Editing a minibinder against a cupin protein

The target is a cupin domain-containing protein from Lactobacillaceae, possibly a single domain of it.

Target sequence: MKLNSKKILTPYGEVSSYLLSDSFNLAVGTSKLDSGKKQKLMHKYSNELVYCLEGKFLIQIGNDQEEVIKGEFILVPKNTEYVIYNDGFTQACVLYIAYPKAPTPDKGHLYKEI

Starting binder: MARERSERQLEAFLDQIERDGDASLREAARELLEEFREGASPLAEEDDPDAQERLVQRILERYR

Structure prediction before any mutation:
């Protein structure tokens, strides 16, 4: 089994994903969200737990909005549109874990657009 | 958000994995989060992507 990793520069910050063997059914990565940046996302096939490593961000799921600060978790159910916004003055950094991993890379956390 | 609500989010995620019968993956996810929660990654070099990758690999290899 071989770990594959990818680093992707995006308009809102850097994303690193860690891919494991085909039999390991988690997708894991880190994401940096630059100050003032906002993203709308949806993971069609995966529940996603987001853990704030540094900074803070706002997340809107449906009509509910939460502030997530360093040390806090937020669960995003699969097939649920959400908006993440760094309203702070420093870069936010998060660890994400998606379960199950998407059927293809272009349908996972890092490759889905809404 | 409140600390208790945040912890419930974590437990809900892990419970979903366990309900699917993937108890080994539940423990892998828990251990990975504990390592990052303790600030162990990256150890001495914050911008070393190889160190982060090695940490993730070390943890997840236990549960494959």
């Amino acid at each position: 089994m071989k770990l594959n990793s990818k680093k992707i520069l995006t308009p809102y910050g850097e994303v690193s994903s860690y891919l494991l063997s085909d039999s390991f059914n988690l997708a894991v990565g880190t994401s940096k969200l630059d100050s003032g940046k906002k993203q709308k996302l949806m993971h069609k096939y995966s529940n996603e737990l987001v853990y704030c490593l540094e900074g803070k961000f706002l997340i809107q799921i449906g009509n509910d909005q939460e502030e997530v600060i360093k040390g806090e978790f937020i669960l995003v159910p699969k097939n649920t549109e959400y908006v993440i916004y760094n309203d702070g003055f420093t870069q936010a950094c998060v660890l994400y874990i998606a379960y199950p991993k998407a059927p293809t890379p272009d349908k996972g956390h890092l490759y889905k657009e809404i | 958000m409140a600390r208790e609500r945040s912890e419930r989010q974590l437990e809900a995620f892990l419970d979903q994995i366990e309900r699917d019968g993937d108890a080994s993956l539940r423990e892998a996810a828990r251990e990975l989060l504990e390592e990052f929660r303790e600030g162990a990654s990256p150890l001495a070099e914050e911008d070393d992507p190889d160190a982060q990758e090695r940490l993730v690999q070390r943890i997840l290899e236990r549960y494959r």

All structures here are computed models, and the binding outcomes are predictions drawn from them, not measurements.

Does the candidate E7D/Q9Y hurt the binder's predicted binding?

Result: No, it is essentially unchanged. In the binder's first helix, Q9 lies against target F73, I74 and L75 and hydrogen bonds to the L75 backbone. Tyrosine keeps the packing and trades that bond for one to target E66, perhaps an even exchange. Position 7 contributes little contact either way. The starting binder remains the parent sequence.

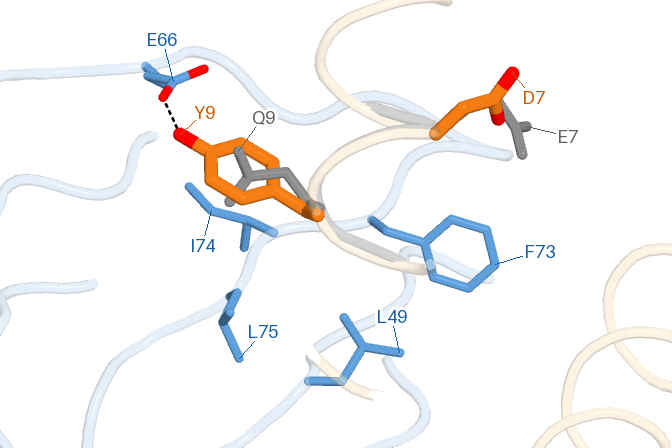
Q9Y and E7D near target E66, F73, I74 and L75, with old side chains gray, new ones orange and target residues blue. These views use one predicted model apiece and draw its polar contacts as dashes; the description keeps to bonds found in a majority of the models.

In which direction does E7N/L32I push predicted binding?

Result: Nowhere much. Binder L32, in the second helix, rests on target V28 and I97, whereas isoleucine, branched closer to the backbone, only grazes I97. N7 makes no lasting contact. New hydrogen bonds to the backbone of target S5 may offset the losses. Neither edit is kept.

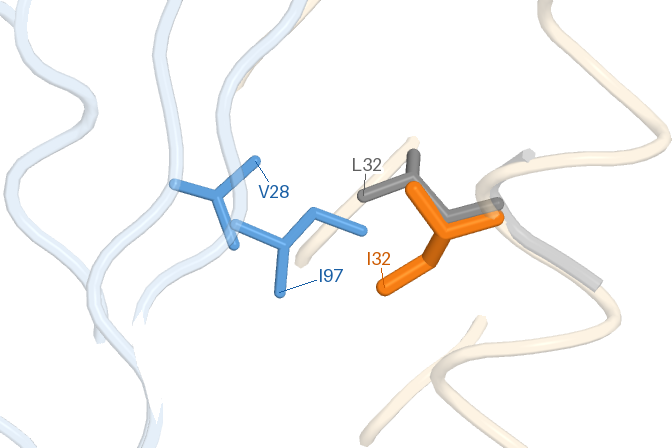
L32I beside target V28 and I97.

Can you tell whether L60I damages the modelled interface?

Result: No, binding likely holds. In the third helix, binder L60 touches target L20 and F24. Isoleucine keeps only F24 but is similarly hydrophobic, which may be enough. The parent sequence stays.

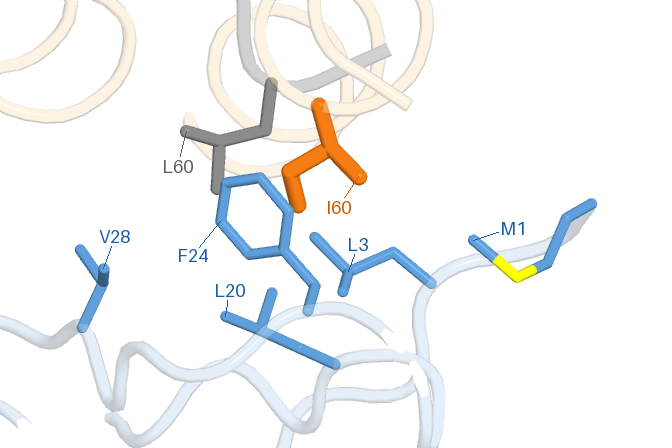
L60I near target L20, F24 and V28.

What does D22F/P49R do to the predicted strength of the complex?

Result: It weakens it. Both edits fall in binder loops. F22 still touches target Y99 but cannot make aspartate's hydrogen bond to it. Where P49 merely brushed target K7, arginine places a like charge nearby, though it also bonds to target S16. Repulsion may contribute, but either edit could be responsible, and both are dropped.

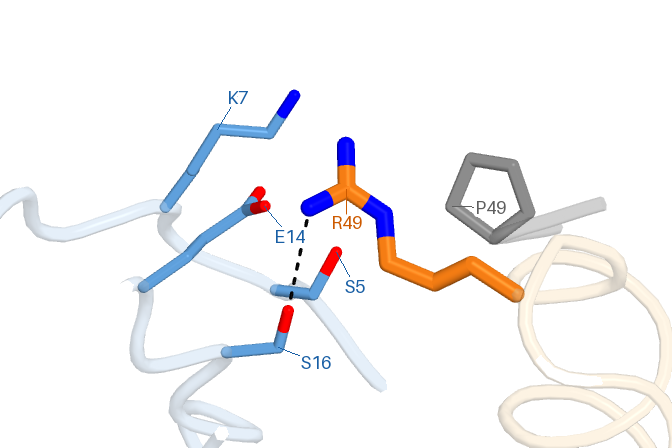
P49R near target K7 and S16.

Does S6K/D20Y hurt predicted binding?

Result: Yes, severely. In the parent's first helix, S6 sits against target E72 and hydrogen bonds to the F73 backbone, while D20 bonds to target Y99. Larger side chains could disrupt either site, but the candidate has no reliable pose to show how. It is set aside.

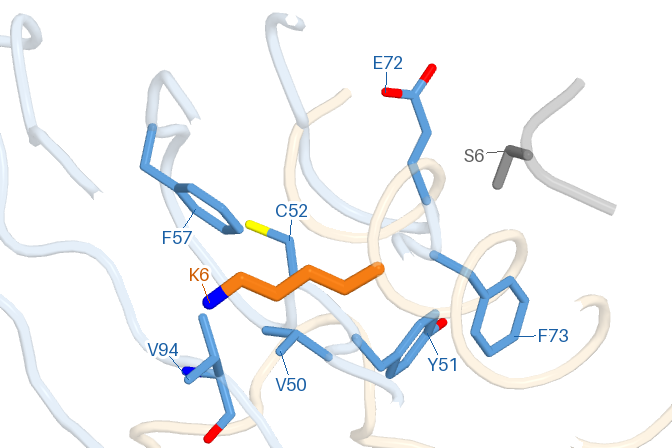
S6K laid onto the parent's pose, near target Y51, E72 and F73.

Which way does S6W/D20W move predicted binding?

Result: Sharply downward. The same two small, hydrogen-bonding binder residues become bulky rings, and again the model cannot place the binder with confidence. Crowding is plausible, though neither pair shows which position matters. The parent sequence is unchanged.

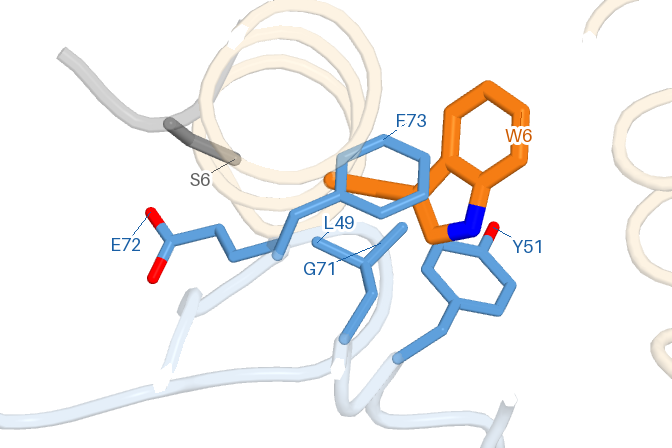
S6W laid onto the parent's pose, near target Y51, E72 and F73.

Would you expect F36K to damage the interface?

Result: Yes, binding likely suffers greatly. Binder F36, in the second helix, covers target L53 and L95. The lysine version yields no dependable pose, probably because a charge is a poor substitute for a ring against two leucines. F36 stays.

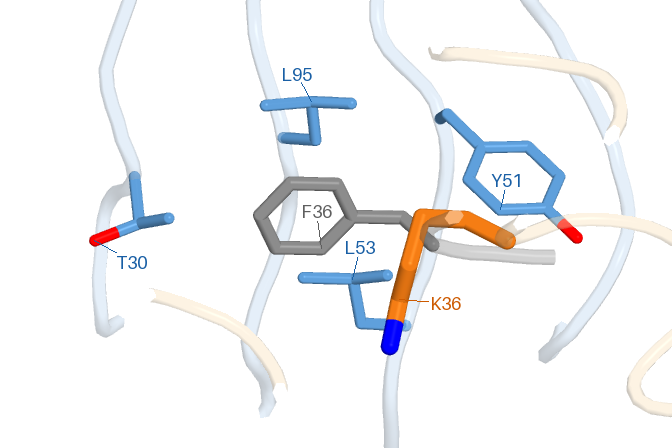
F36K near target L53 and L95.

What does L10M do to the strength of the modelled complex?

Result: It strengthens it. Binder L10, in the first helix, touches target F73. Methionine keeps that contact and also reaches target L49, so its longer, flexible chain seems to fill this hydrophobic patch better. The gain comes even though binder D22 lets go of target Y99. This candidate becomes the parent sequence.

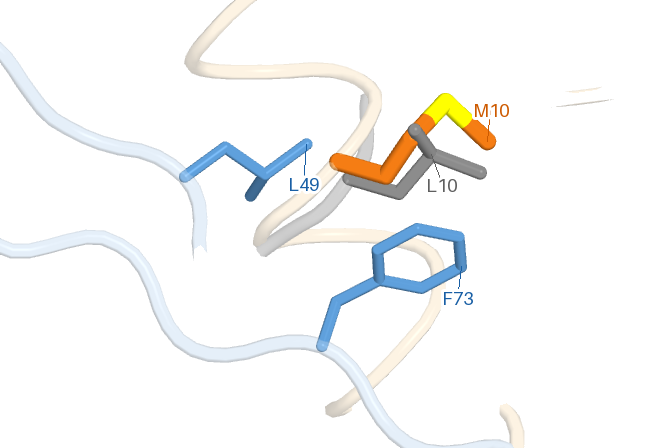
L10M against target L49 and F73.

Does S6F hurt the binder's predicted binding?

Result: Yes, badly. Phenylalanine lies against target E72 and F73 but lacks serine's hydrogen bond to the F73 backbone, and binder Q9 loses its bond to the target L75 backbone. This single edit, which is rejected, suggests that position 6 needs a small polar side chain, consistent with both earlier pairs.

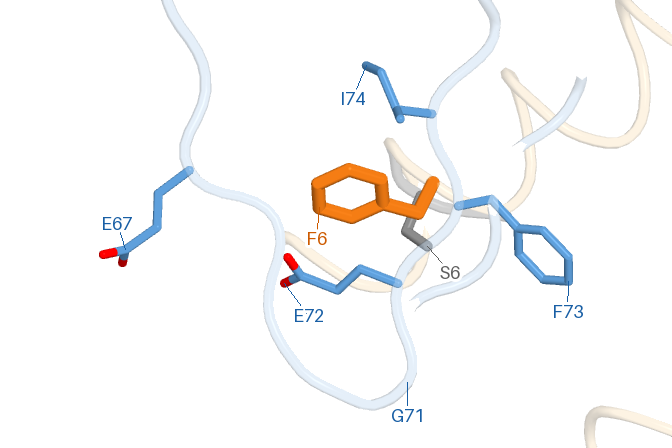
S6F beside target E72 and F73.

In which direction does A29R/E35L push predicted binding?

Result: Steeply downward. In the second helix, binder A29 lightly touches target L26 and I97, and E35 has no stable partner on the target. No trustworthy pose emerges. A long, charged arginine may not fit the hydrophobic space over alanine, although E35L could share the blame. Both are discarded.

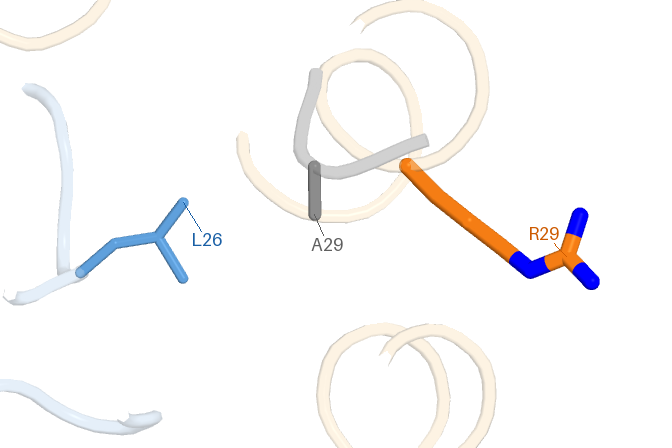
A29R laid onto the parent's pose, near target L26.

Can you say whether M10W/F13W damages the modelled interface?

Result: Yes, binding likely suffers heavily. Binder F13 already nestles among target N47, E48, L49, L75, I97 and Y99, with M10 one helical turn away. Two tryptophans may overfill this surface, but the pose is too uncertain to confirm that. M10 and F13 remain.

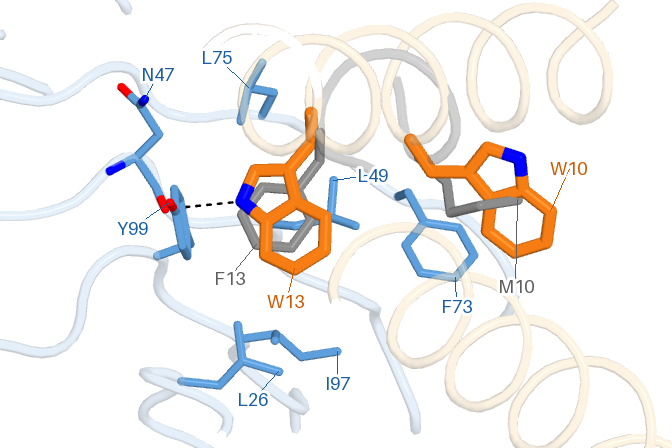
F13W and M10W near target L49, F73, L75, I97 and Y99.

What does A28K do to the predicted strength of the complex?

Result: Nothing notable. Alanine and lysine both touch target F24 from the binder's second helix, so the extra length finds no new partner. The edit is not carried forward.

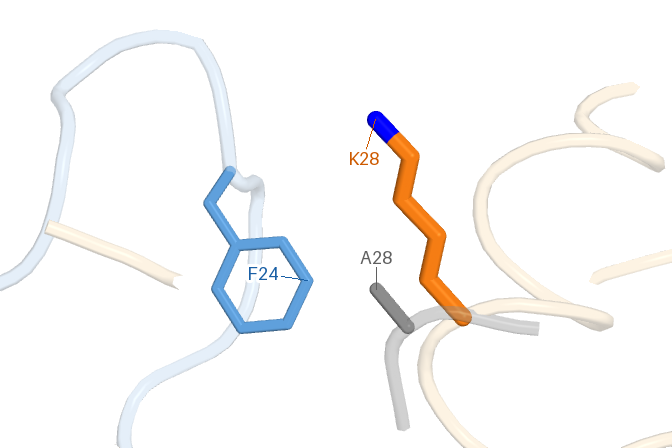
A28K beside target F24.

Does A28R/L32M hurt predicted binding?

Result: No, it helps. R28 touches target F24, as alanine did. Binder L32 only skims target V28 and I97 in the current parent, whereas methionine settles against both and reaches F24. The contacts and the neutral A28K point toward M32, but neither edit is tested alone. Both enter the parent sequence.

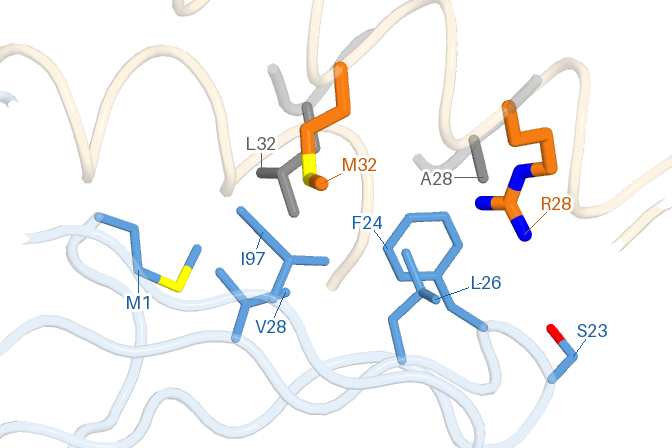
L32M and A28R near target F24, V28 and I97.

Which way does A12V/P49L move predicted binding?

Result: Downward. In the first helix, V12 presses on target L75, which alanine only brushed, and binder L49 meets target E54, Q91 and C93. Elsewhere, binder M32 loses target V28, and binder Y63 loses its backbone bond to target S21. Both candidates replacing P49 fare worse, hinting that its rigidity matters, but each carries a second edit. The pair is dropped.

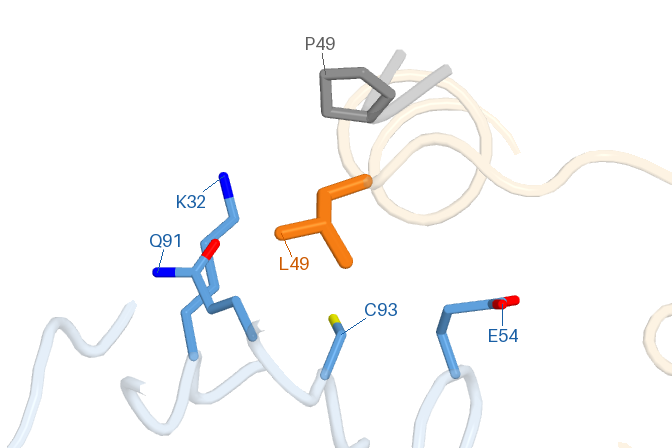
P49L near target K32, E54, Q91 and C93.

Would you expect Q57R to damage the interface?

Result: No, binding likely holds. Binder Q57, in the third helix, touches target K2 and L3 and hydrogen bonds to the L3 backbone. Arginine preserves that bond, adds one to target S5 and shifts its packing to target Y18, apparently a fair trade. Q57 stays.

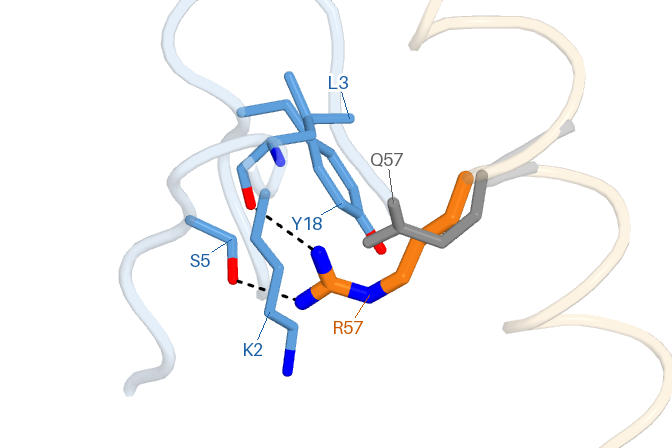
Q57R near target K2, L3, S5 and Y18.

What does E45A/Q52Y do to the strength of the modelled complex?

Result: It strengthens it. Binder Q52, in the third helix, hardly reaches target E54. Tyrosine lies against target L53 and E54 and hydrogen bonds to E54, K70 and the L53 backbone, suiting a site that is part hydrophobic and part polar. In the preceding loop, E45 had no steady contact, while alanine touches target E54 and may ease charge repulsion. The backbones of binder A40 and L43 also bond to target K70. The credit cannot be divided, and both edits join the parent sequence.

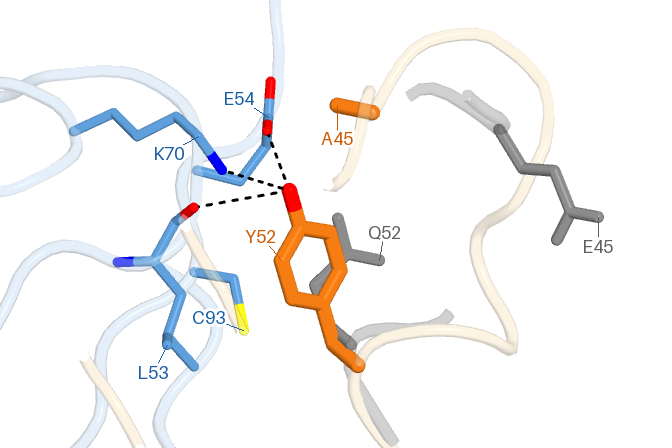
Q52Y and E45A near target L53, E54 and K70.

Does L33M hurt the binder's predicted binding?

Result: Yes, it does. Leucine and methionine in the second helix both contact target L49, F73 and I97, so the partners alone do not explain it. Binder R37 loses target Y51, and binder Y52 loses its bond to the target L53 backbone, suggesting a subtle shift in fit. L33 is retained.

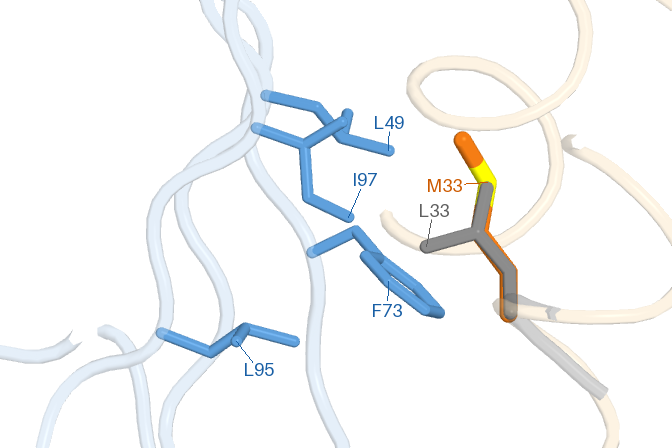
L33M near target L49, F73 and I97.

The best design carries L10M/A28R/L32M/E45A/Q52Y and is predicted to bind far better than the starting binder, with a confidently modelled interface.

Final binder: MARERSERQMEAFLDQIERDGDASLRERAREMLEEFREGASPLAAEDDPDAYERLVQRILERYR

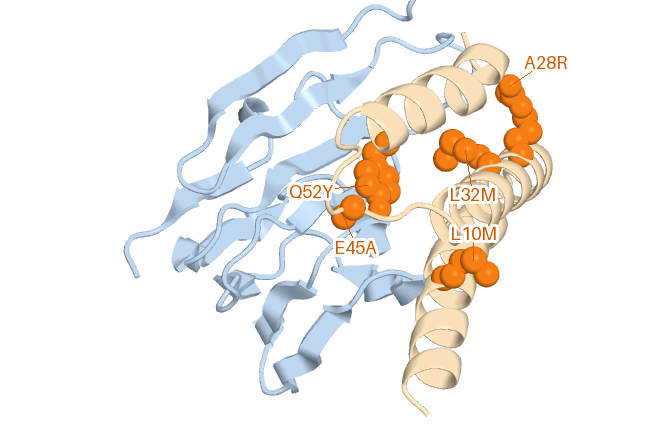
The final complex, with the target pale blue, the binder pale orange and the changed side chains as orange spheres.

The predictions favor closely fitted hydrophobic side chains over the target's strands. Binder M10, F13 and L33 cover the patch around target L49, F73 and I97, F36 covers L95, and M32 spans F24, V28 and I97. Methionine is favored at binder position 10 and, alongside R28, at 32, but leucine does better at 33.

Around that core, the models favor a small hydrogen-bonding serine at binder position 6 for the target F73 backbone, and tyrosine at 52, together with A45, for target L53, E54 and K70. Binder D20 keeps its bond to target Y99, while positions 9, 28, 57 and 60 tolerate the alternatives tried. The predictions argue against bulk at binder position 6 and lysine at 36. With less certainty, since the edits came in pairs, they also disfavor tryptophans at 10 and 13, arginine at 29 and replacing P49.